Biochemist: The target is a DUF3168 domain-containing protein from an unclassified Thermoanaerobacterium, and the binder is a 94-residue minibinder.

Target sequence: MSNIYELIYNTLISLGYPVREQGTFGNTEMLPETFITYQIINETNDTHYDNKIASTTTRVQLVLYSKKPAIKQSADQLFRSVMLPAGFLRVSGRDLPFNQDTGHYGYTSDYIFYKEE

Starting design: NHLSAEERIEEYEEEMEEAIEEGNVKELVDLLAEMMPEFSPKEMKKVMKKLKKLLKKYEKNPPKQMPQIKRLMYGVMAINGDPEGKEYLEELAQ

Structure prediction before any mutation:
Amino acid sequence: MSNIYELIYNTLISLGYPVREQGTFGNTEMLPETFITYQIINETNDTHYDNKIASTTTRVQLVLYSKKPAIKQSADQLFRSVMLPAGFLRVSGRDLPFNQDTGHYGYTSDYIFYKEE
Amino acid sequence: NHLSAEERIEEYEEEMEEAIEEGNVKELVDLLAEMMPEFSPKEMKKVMKKLKKLLKKYEKNPPKQMPQIKRLMYGVMAINGDPEGKEYLEELAQ
């Protein structure tokens, strides 16, 4: 599996909610009741003493948006239930301010994926 | 809200059965998400027992989405501290 975007998408879609890369949902009045976005926000390399790339760490930012507060309250648990088995590690999480324009609660969490080269 | 925790868990179990049989992953996840903040850690242990019962019920005649549902249910069990869920996740990591 060499495509990290495909891994992220396939992992998140298993929750049964719509999933898209951040910023690609259209008009806000047509947003799903619950949906998930992702964005790769950093990629770092570790090198051996011979300057060859030994590994790559990808950091992905996830957001769950929902009009239902119970689903937002469970967002961390939902993310962990699918991301940890897929080999991701959780590094952060926080609530987002309620979006009065769309009616969505939000939860964001960052995960990392380590790959040996 | 006139129902005991055990009666509420039984109602969730019935709804989860219907979602599993229909292959409705979104509905199953909605139900799991609603239960987790509703019930205490002690009550969630009872919920974990119901999830195990559902997993066993569909072993022989699994619905189409059962592989995805199984992974989800074990994932939820693991993050709620259930040893069978943790064992399942450890096996997947290998």
């Amino acid at each position: 599996m060499s495509n990290i975007y495909e891994l992220i998408y396939n992992t998140l879609i298993s929750l049964g909610y719509p999933v898209r890369e951040q910023g690609t949902f259209g008009n806000t009045e047509m947003l799903p009741e619950t949906f998930i976005t992702y964005q790769i926000i950093n990629e770092t390399n570790d090198t051996h003493y011979d300057n060859k790339i030994a590994s790559t760490t990808t950091r992905v930012q996830l957001v769950l948006y929902s009009k239902k507060p119970a689903i937002k309250q469970s967002a961390d648990q939902l993310f962990r239930s699918v991301m940890l088995p897929a080999g991701f590690l959780r590094v952060s999480g926080r609530d987002l301010p309620f979006n009065q324009d769309t009616g969505h609660y939000g939860y964001t969490s960052d995960y990392i994926f380590y790959k040996e080269e | 809200n006139h129902l005991s925790a055990e009666e509420r868990i039984e109602e969730y179990e019935e709804e989860m059965e219907e979602a599993i049989e229909e292959g409705n992953v979104k509905e199953l996840v909605d139900l799991l998400a609603e239960m987790m903040p509703e019930f205490s850690p002690k009550e969630m242990k009872k919920v974990m027992k119901k999830l195990k019962k559902l997993l066993k019920k569909y072993e022989k005649n699994p619905p189409k989405q059962m592989p995805q549902i199984k992974r989800l249910m074990y994932g939820v069990m693991a993050i709620n501290g259930d040893p069978e869920g943790k064992e399942y996740l450890e096996e997947l990591a290998q």

How do they fit together?

Structural biologist: The binder's helix 2 lies across the target's Leu15, Tyr17 and the helical stretch from Ala70 to Leu78. Helix 4 reaches the target's Ser14, Gln77, Arg80 and Ser81, and helix 5 meets its Pro85. Every structure and outcome here is computed, with nothing measured at the bench.

Biochemist: The binder's Asp30 hydrogen-bonds to the target's Tyr17 but sits near the like charge of its Glu33. Is Asp30Met a predicted gain, loss or wash?

Structural biologist: A large loss, and the variant cannot be placed reliably on the target. Methionine removes the repulsion but cannot replace the carboxylate's hydrogen bond, which may matter more.

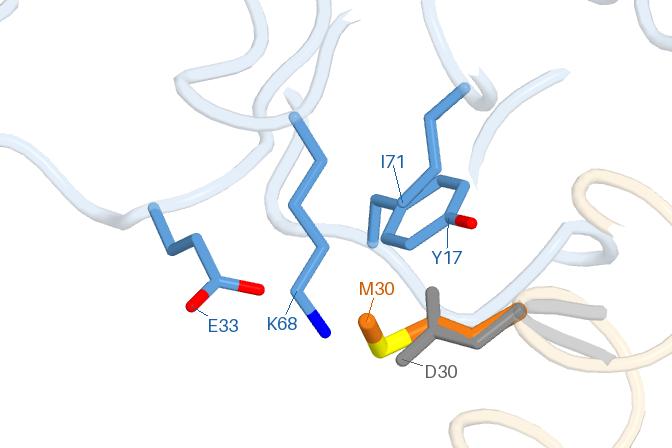
Asp30Met overlaid on the earlier pose, with the old side chain gray, the new one orange, and target Tyr17, Glu33, Lys68 and Ile71 blue. Each close-up shows one of several predicted models, with close polar atoms joined by dashes; only those that persist from model to model count as bonds in the text.

Biochemist: Ile79, on the binder's helix 4, rests against the target's Gln77, Arg80 and Ser81. How would you classify Ile79Val?

Structural biologist: Affinity-enhancing in the prediction, so it becomes the current lead. Valine keeps those contacts, and the binder's Met36 now reaches the target's Leu78. Trimming one carbon probably lets the helices settle closer.

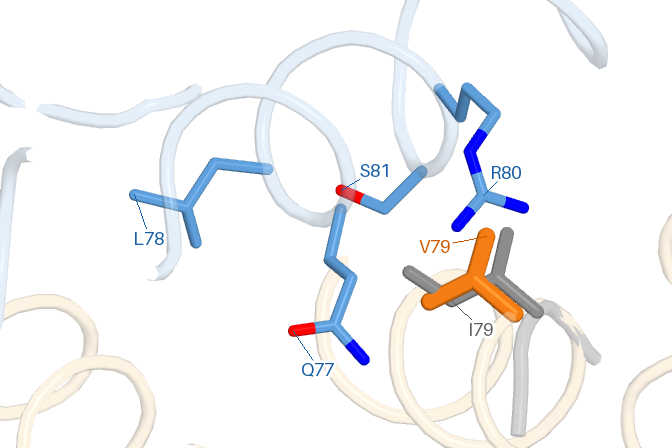
Ile79Val beside target Gln77, Leu78, Arg80 and Ser81.

Biochemist: The binder's Val29 nestles among the target's Leu15, Tyr17 and Leu78. Would binding suffer with Val29Leu?

Structural biologist: Yes, it is predicted to suffer badly. Leucine touches the target's Leu15, Gly16 and Tyr17 but leaves Leu78, and the binder's Gln68 loses its hydrogen bond to the target's Ser14 backbone. The longer side chain seems to fit this hollow poorly and shift the binder.

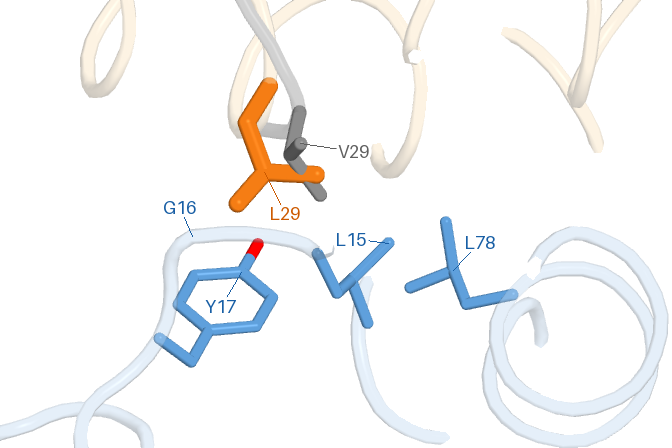
Val29Leu with target Leu15, Gly16, Tyr17 and Leu78.

Biochemist: The current lead's Val79 lies against the target's Gln77, Arg80 and Ser81. Is Val79Tyr a gain, loss or wash?

Structural biologist: A large predicted loss. Of those partners, tyrosine keeps only Arg80. Its ring is probably too bulky to sit flush against the target helix.

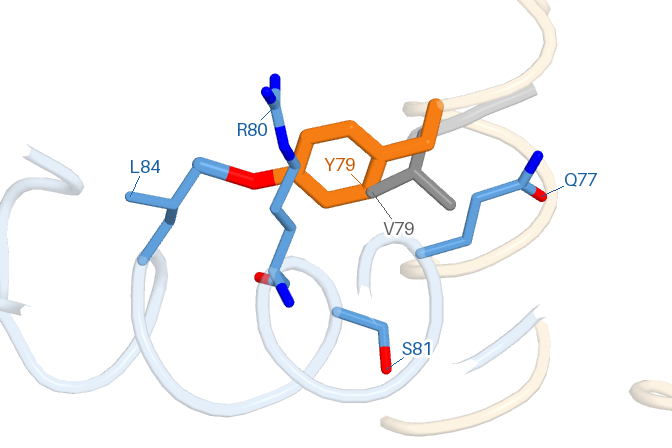
Val79Tyr near target Gln77, Arg80, Ser81 and Leu84.

Biochemist: Pro37, in the binder's helix 2, touches the target's Ala70 and Gln73. Where do you class Pro37Arg?

Structural biologist: Strongly affinity-reducing by prediction, with no trustworthy docking arrangement. I suspect there is too little room for a long, charged side chain.

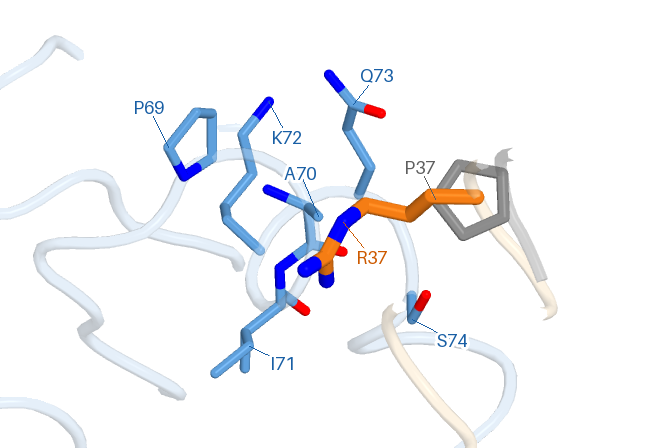
Pro37Arg overlaid on the earlier pose, with target Pro69, Ala70, Ile71, Lys72, Gln73 and Ser74.

Biochemist: Leu92, on the binder's helix 5, just grazes the target's Pro85. Would Leu92Ile hurt binding?

Structural biologist: No, predicted binding holds steady, and the current lead stays. Isoleucine sits more fully against that proline, but the contact may be too peripheral to matter.

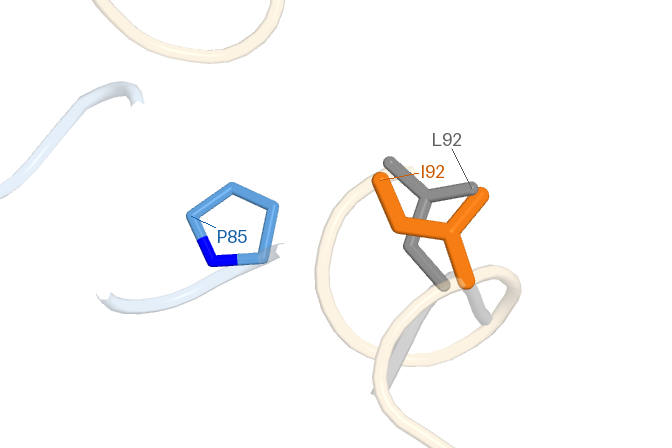
Leu92Ile next to target Pro85.

Biochemist: The binder's Lys26 leans on the target's Tyr17. Gain, loss or wash for Lys26Arg?

Structural biologist: A computed wash, so lysine stays. Arginine keeps the target's Tyr17 and also touches Gly16, hydrogen-bonding to its backbone. The two long, positive side chains apparently serve about equally well.

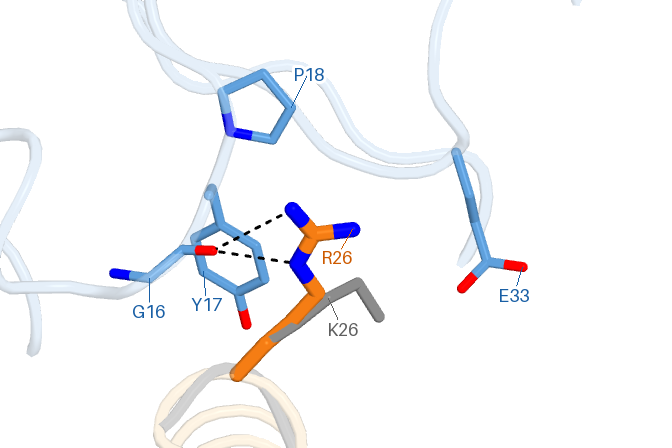
Lys26Arg with target Gly16, Tyr17, Pro18 and Glu33.

Biochemist: Ala93, on the binder's helix 5, has no consistent contact with the target. How does Ala93Gln classify?

Structural biologist: Neutral for predicted affinity, and it is not kept. Glutamine hydrogen-bonds to the backbone of the target's Pro85, but an exposed bond like that probably just replaces one with water.

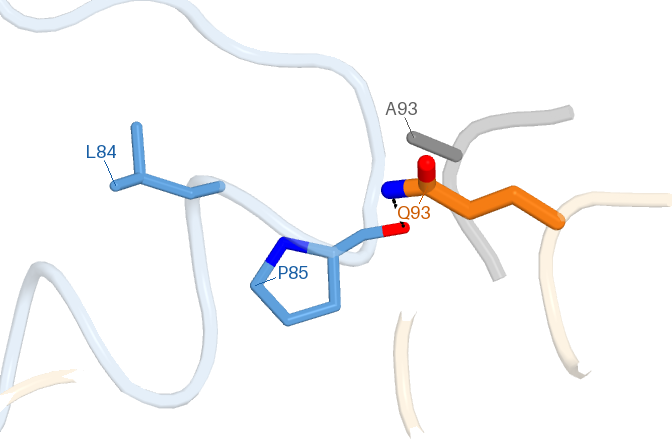
Ala93Gln near target Leu84 and Pro85.

Biochemist: The binder's Glu34 forms a salt bridge with the target's Lys68. Does binding suffer with Glu34Gln?

Structural biologist: No, it is expected to hold, and the current lead is unchanged. Glutamine gives up the bridge and only brushes the target's Lys68 and Ala70, which suggests the charge pair contributes little.

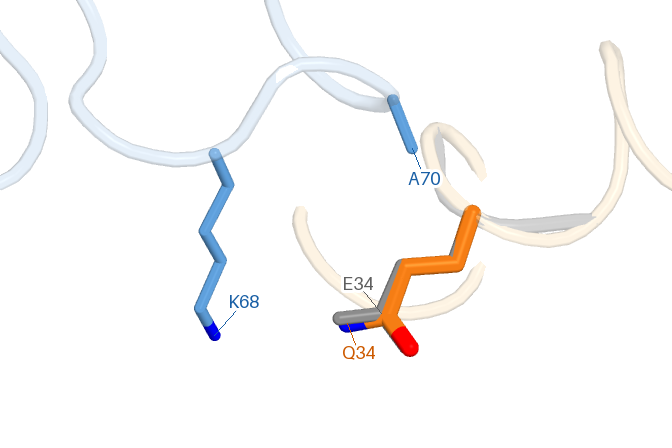
Glu34Gln with target Lys68 and Ala70.

Biochemist: Back to the binder's Ala93, which makes no lasting target contact. Is Ala93Ser a gain, loss or wash?

Structural biologist: A predicted wash, so alanine remains. Serine finds no stable partner either. Taken with glutamine, this suggests a tolerant position at the margin of the interface.

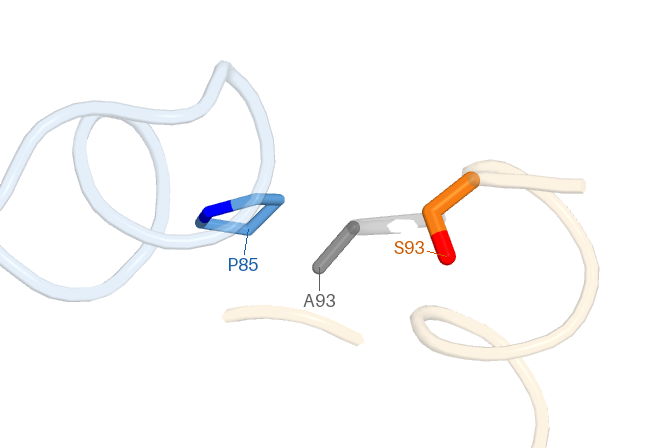
Ala93Ser near target Pro85.

Biochemist: The binder still has Pro37 against the target's Ala70 and Gln73. Which class does Pro37Ala fall into?

Structural biologist: Affinity-enhancing, as modelled, and it joins Ile79Val in the current lead. Alanine keeps the target's Ala70 and makes a backbone hydrogen bond to its Ser74. The binder's Lys26 gains a salt bridge to the target's Glu33, while its Asp30 and Met36 reach the target's Ile71 and Ser74, respectively. Alanine is small, suits a helix and has the backbone NH that proline lacks, which plausibly seats helix 2 better.

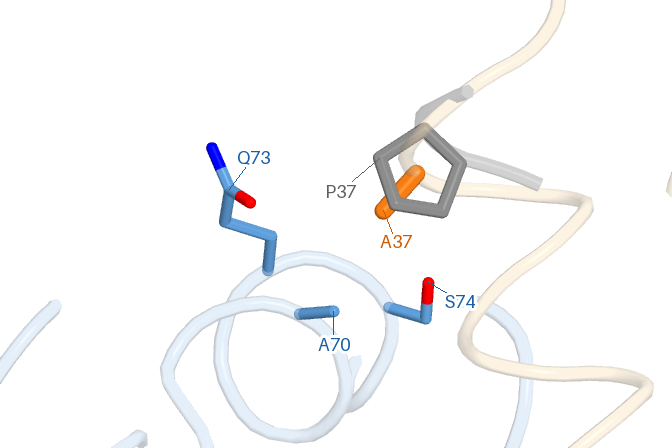
Pro37Ala beside target Ala70, Gln73 and Ser74.

Biochemist: The binder's Val79 still meets the target's Gln77, Arg80 and Ser81. Would Val79Ser weaken binding?

Structural biologist: Yes, the predicted drop is large. Serine only skims the target's Gln77, and the binder's Lys26 loses its salt bridge. A small polar group probably cannot supply the packing that valine does.

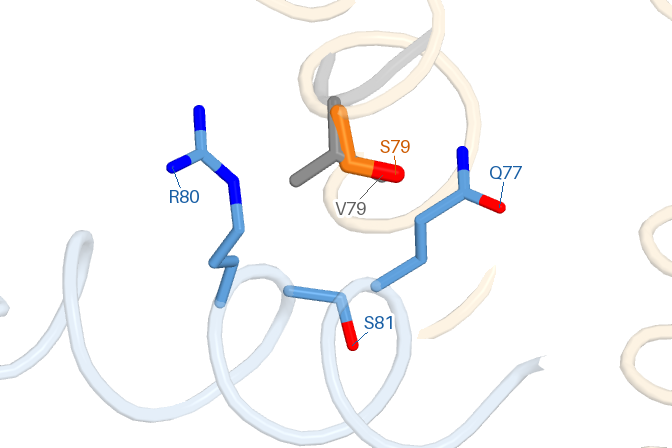
Val79Ser with target Gln77, Arg80 and Ser81.

Biochemist: The binder's Lys26 now both touches the target's Tyr17 and pairs with its Glu33. Is Lys26Asn a gain, loss or wash?

Structural biologist: A predicted loss. Asparagine keeps the target's Tyr17 and hydrogen-bonds to its Gly16 backbone, but the salt bridge goes, and the binder's Leu72 comes off the target's Ser14 and Leu15. Since arginine was tolerated, length and positive charge are likely what count.

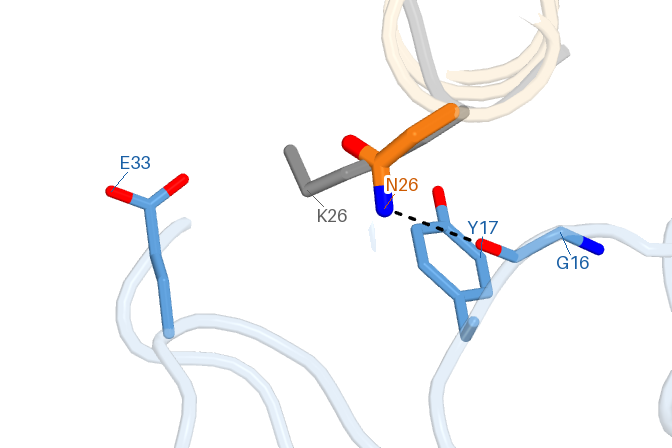
Lys26Asn with target Gly16, Tyr17 and Glu33.

Biochemist: The binder's Ala37 touches the target's Ala70 and has that backbone bond to its Ser74. How do you classify Ala37Leu?

Structural biologist: Affinity-reducing in the model. Leucine contacts the target's Ala70 and Gln73 but loses the bond. The binder's Val25 picks up the target's Gly16, while its Met36 leaves the target's Ser74 and its Leu72 leaves Ser14 and Leu15. Extra bulk seems to tilt the binder, in keeping with the arginine result at this position.

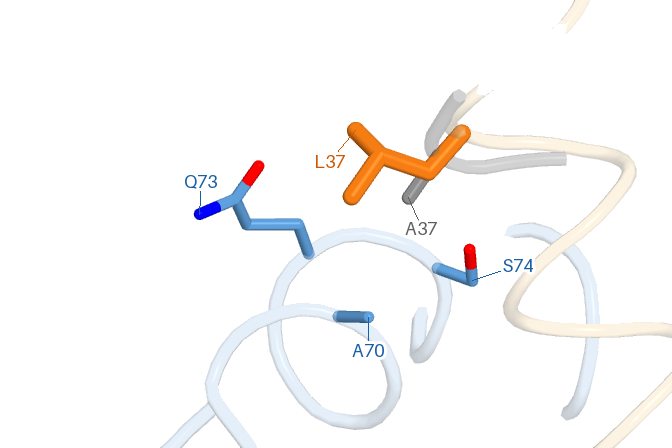
Ala37Leu beside target Ala70, Gln73 and Ser74.

Biochemist: Asn80, on the binder's helix 4, hydrogen-bonds to the target's Gln77. Would binding suffer with Asn80Phe?

Structural biologist: No, it is predicted to stay level, and asparagine is retained. The ring lies against that glutamine instead. The binder also loses its Lys26 salt bridge, its Asp30 contact with the target's Ile71 and its Leu72 contact with the target's Ser14. New packing may compensate, but the contacts don't really explain the tie.

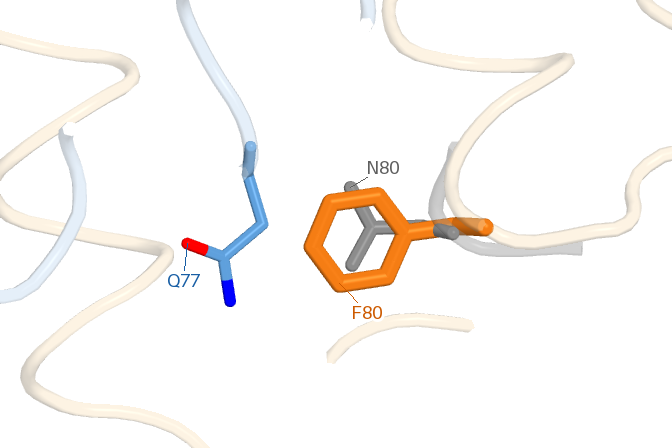
Asn80Phe next to target Gln77.

Biochemist: In the next step, the binder's Leu72, which rests on the target's Ser14 and Leu15, becomes isoleucine. Is Leu72Ile a gain, loss or wash?

Structural biologist: A wash by prediction, so leucine stays. Isoleucine touches both residues only lightly, which suggests close packing here is not essential.

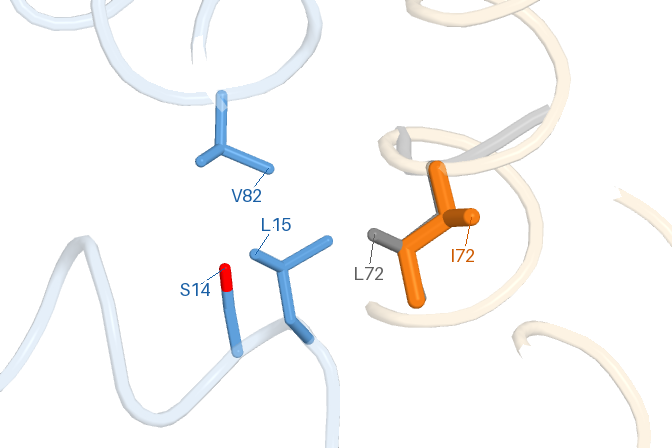
Leu72Ile with target Ser14, Leu15 and Val82.

Biochemist: Val76, on the binder's helix 4, makes only glancing contact with the target's Ser81. How would you class Val76Ala?

Structural biologist: Affinity-reducing, as computed. Alanine grazes the same serine, and the binder's Leu72 loses the target's Ser14. That hardly explains the drop, though valine may help support helix 4.

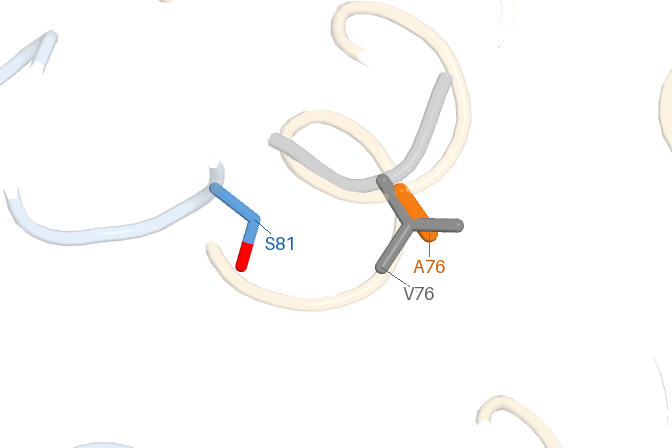
Val76Ala near target Ser81.

Biochemist: What about Val79Phe, where the binder meets the target's Gln77, Arg80 and Ser81? Would binding suffer?

Structural biologist: Yes, severely in the prediction, and no dependable binding geometry emerges. Tyrosine also fared badly here, so the trouble is probably ring size rather than the hydroxyl.

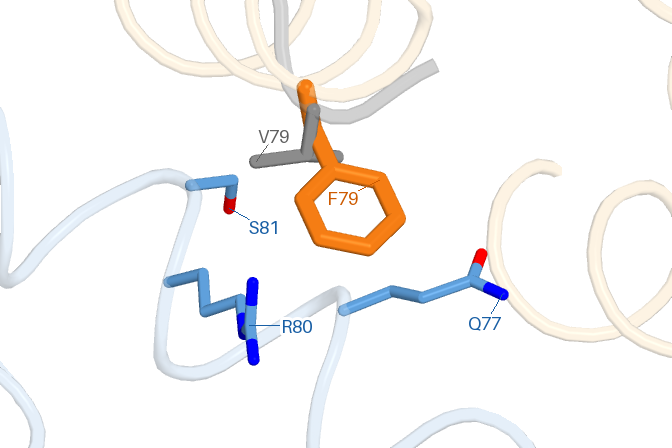
Val79Phe with target Gln77, Arg80 and Ser81.

Biochemist: Which design comes out best overall?

Structural biologist: The one carrying Ile79Val+Pro37Ala. Its predicted binding is far better than the starting design's, and its interface is modelled with confidence.

Final design: NHLSAEERIEEYEEEMEEAIEEGNVKELVDLLAEMMAEFSPKEMKKVMKKLKKLLKKYEKNPPKQMPQIKRLMYGVMAVNGDPEGKEYLEELAQ

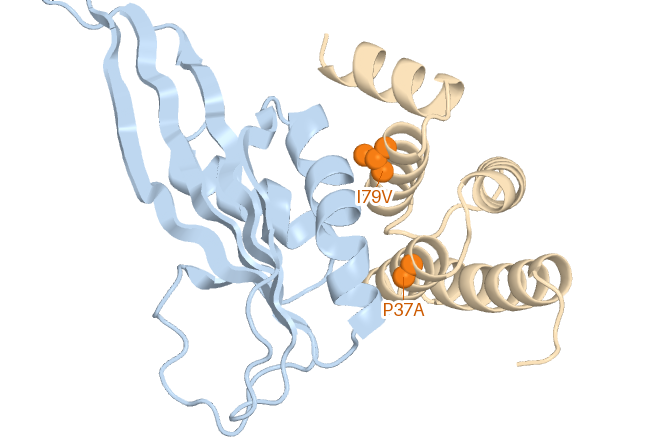
The whole final complex, with the target pale blue, the binder pale orange and the substituted side chains as orange spheres.

Biochemist: So what does this target want from a binder?

Structural biologist: The predictions favor compact side chains where the helices meet. On the binder, that means valine at 29 against the target's Leu15, Tyr17 and Leu78, alanine at 37 by its Ala70 and Ser74, and valine at 79 against its Gln77, Arg80 and Ser81. They also favor the binder's Asp30 hydrogen-bonding to the target's Tyr17, a long positive residue at 26 near the target's Glu33, and valine over alanine at 76. The binder's Ala33, Met36, Gln68 and Leu89 complete the interface, though no substitution probes them.

The changes to avoid in the binder are extra bulk at 29 or 37, aromatic rings or serine at 79, methionine at 30 and asparagine at 26. Its positions 34, 72, 80, 92 and 93 tolerate the substitutions tried, with no predicted benefit. Overall, the models favor a close fit at the center over added contacts at the rim.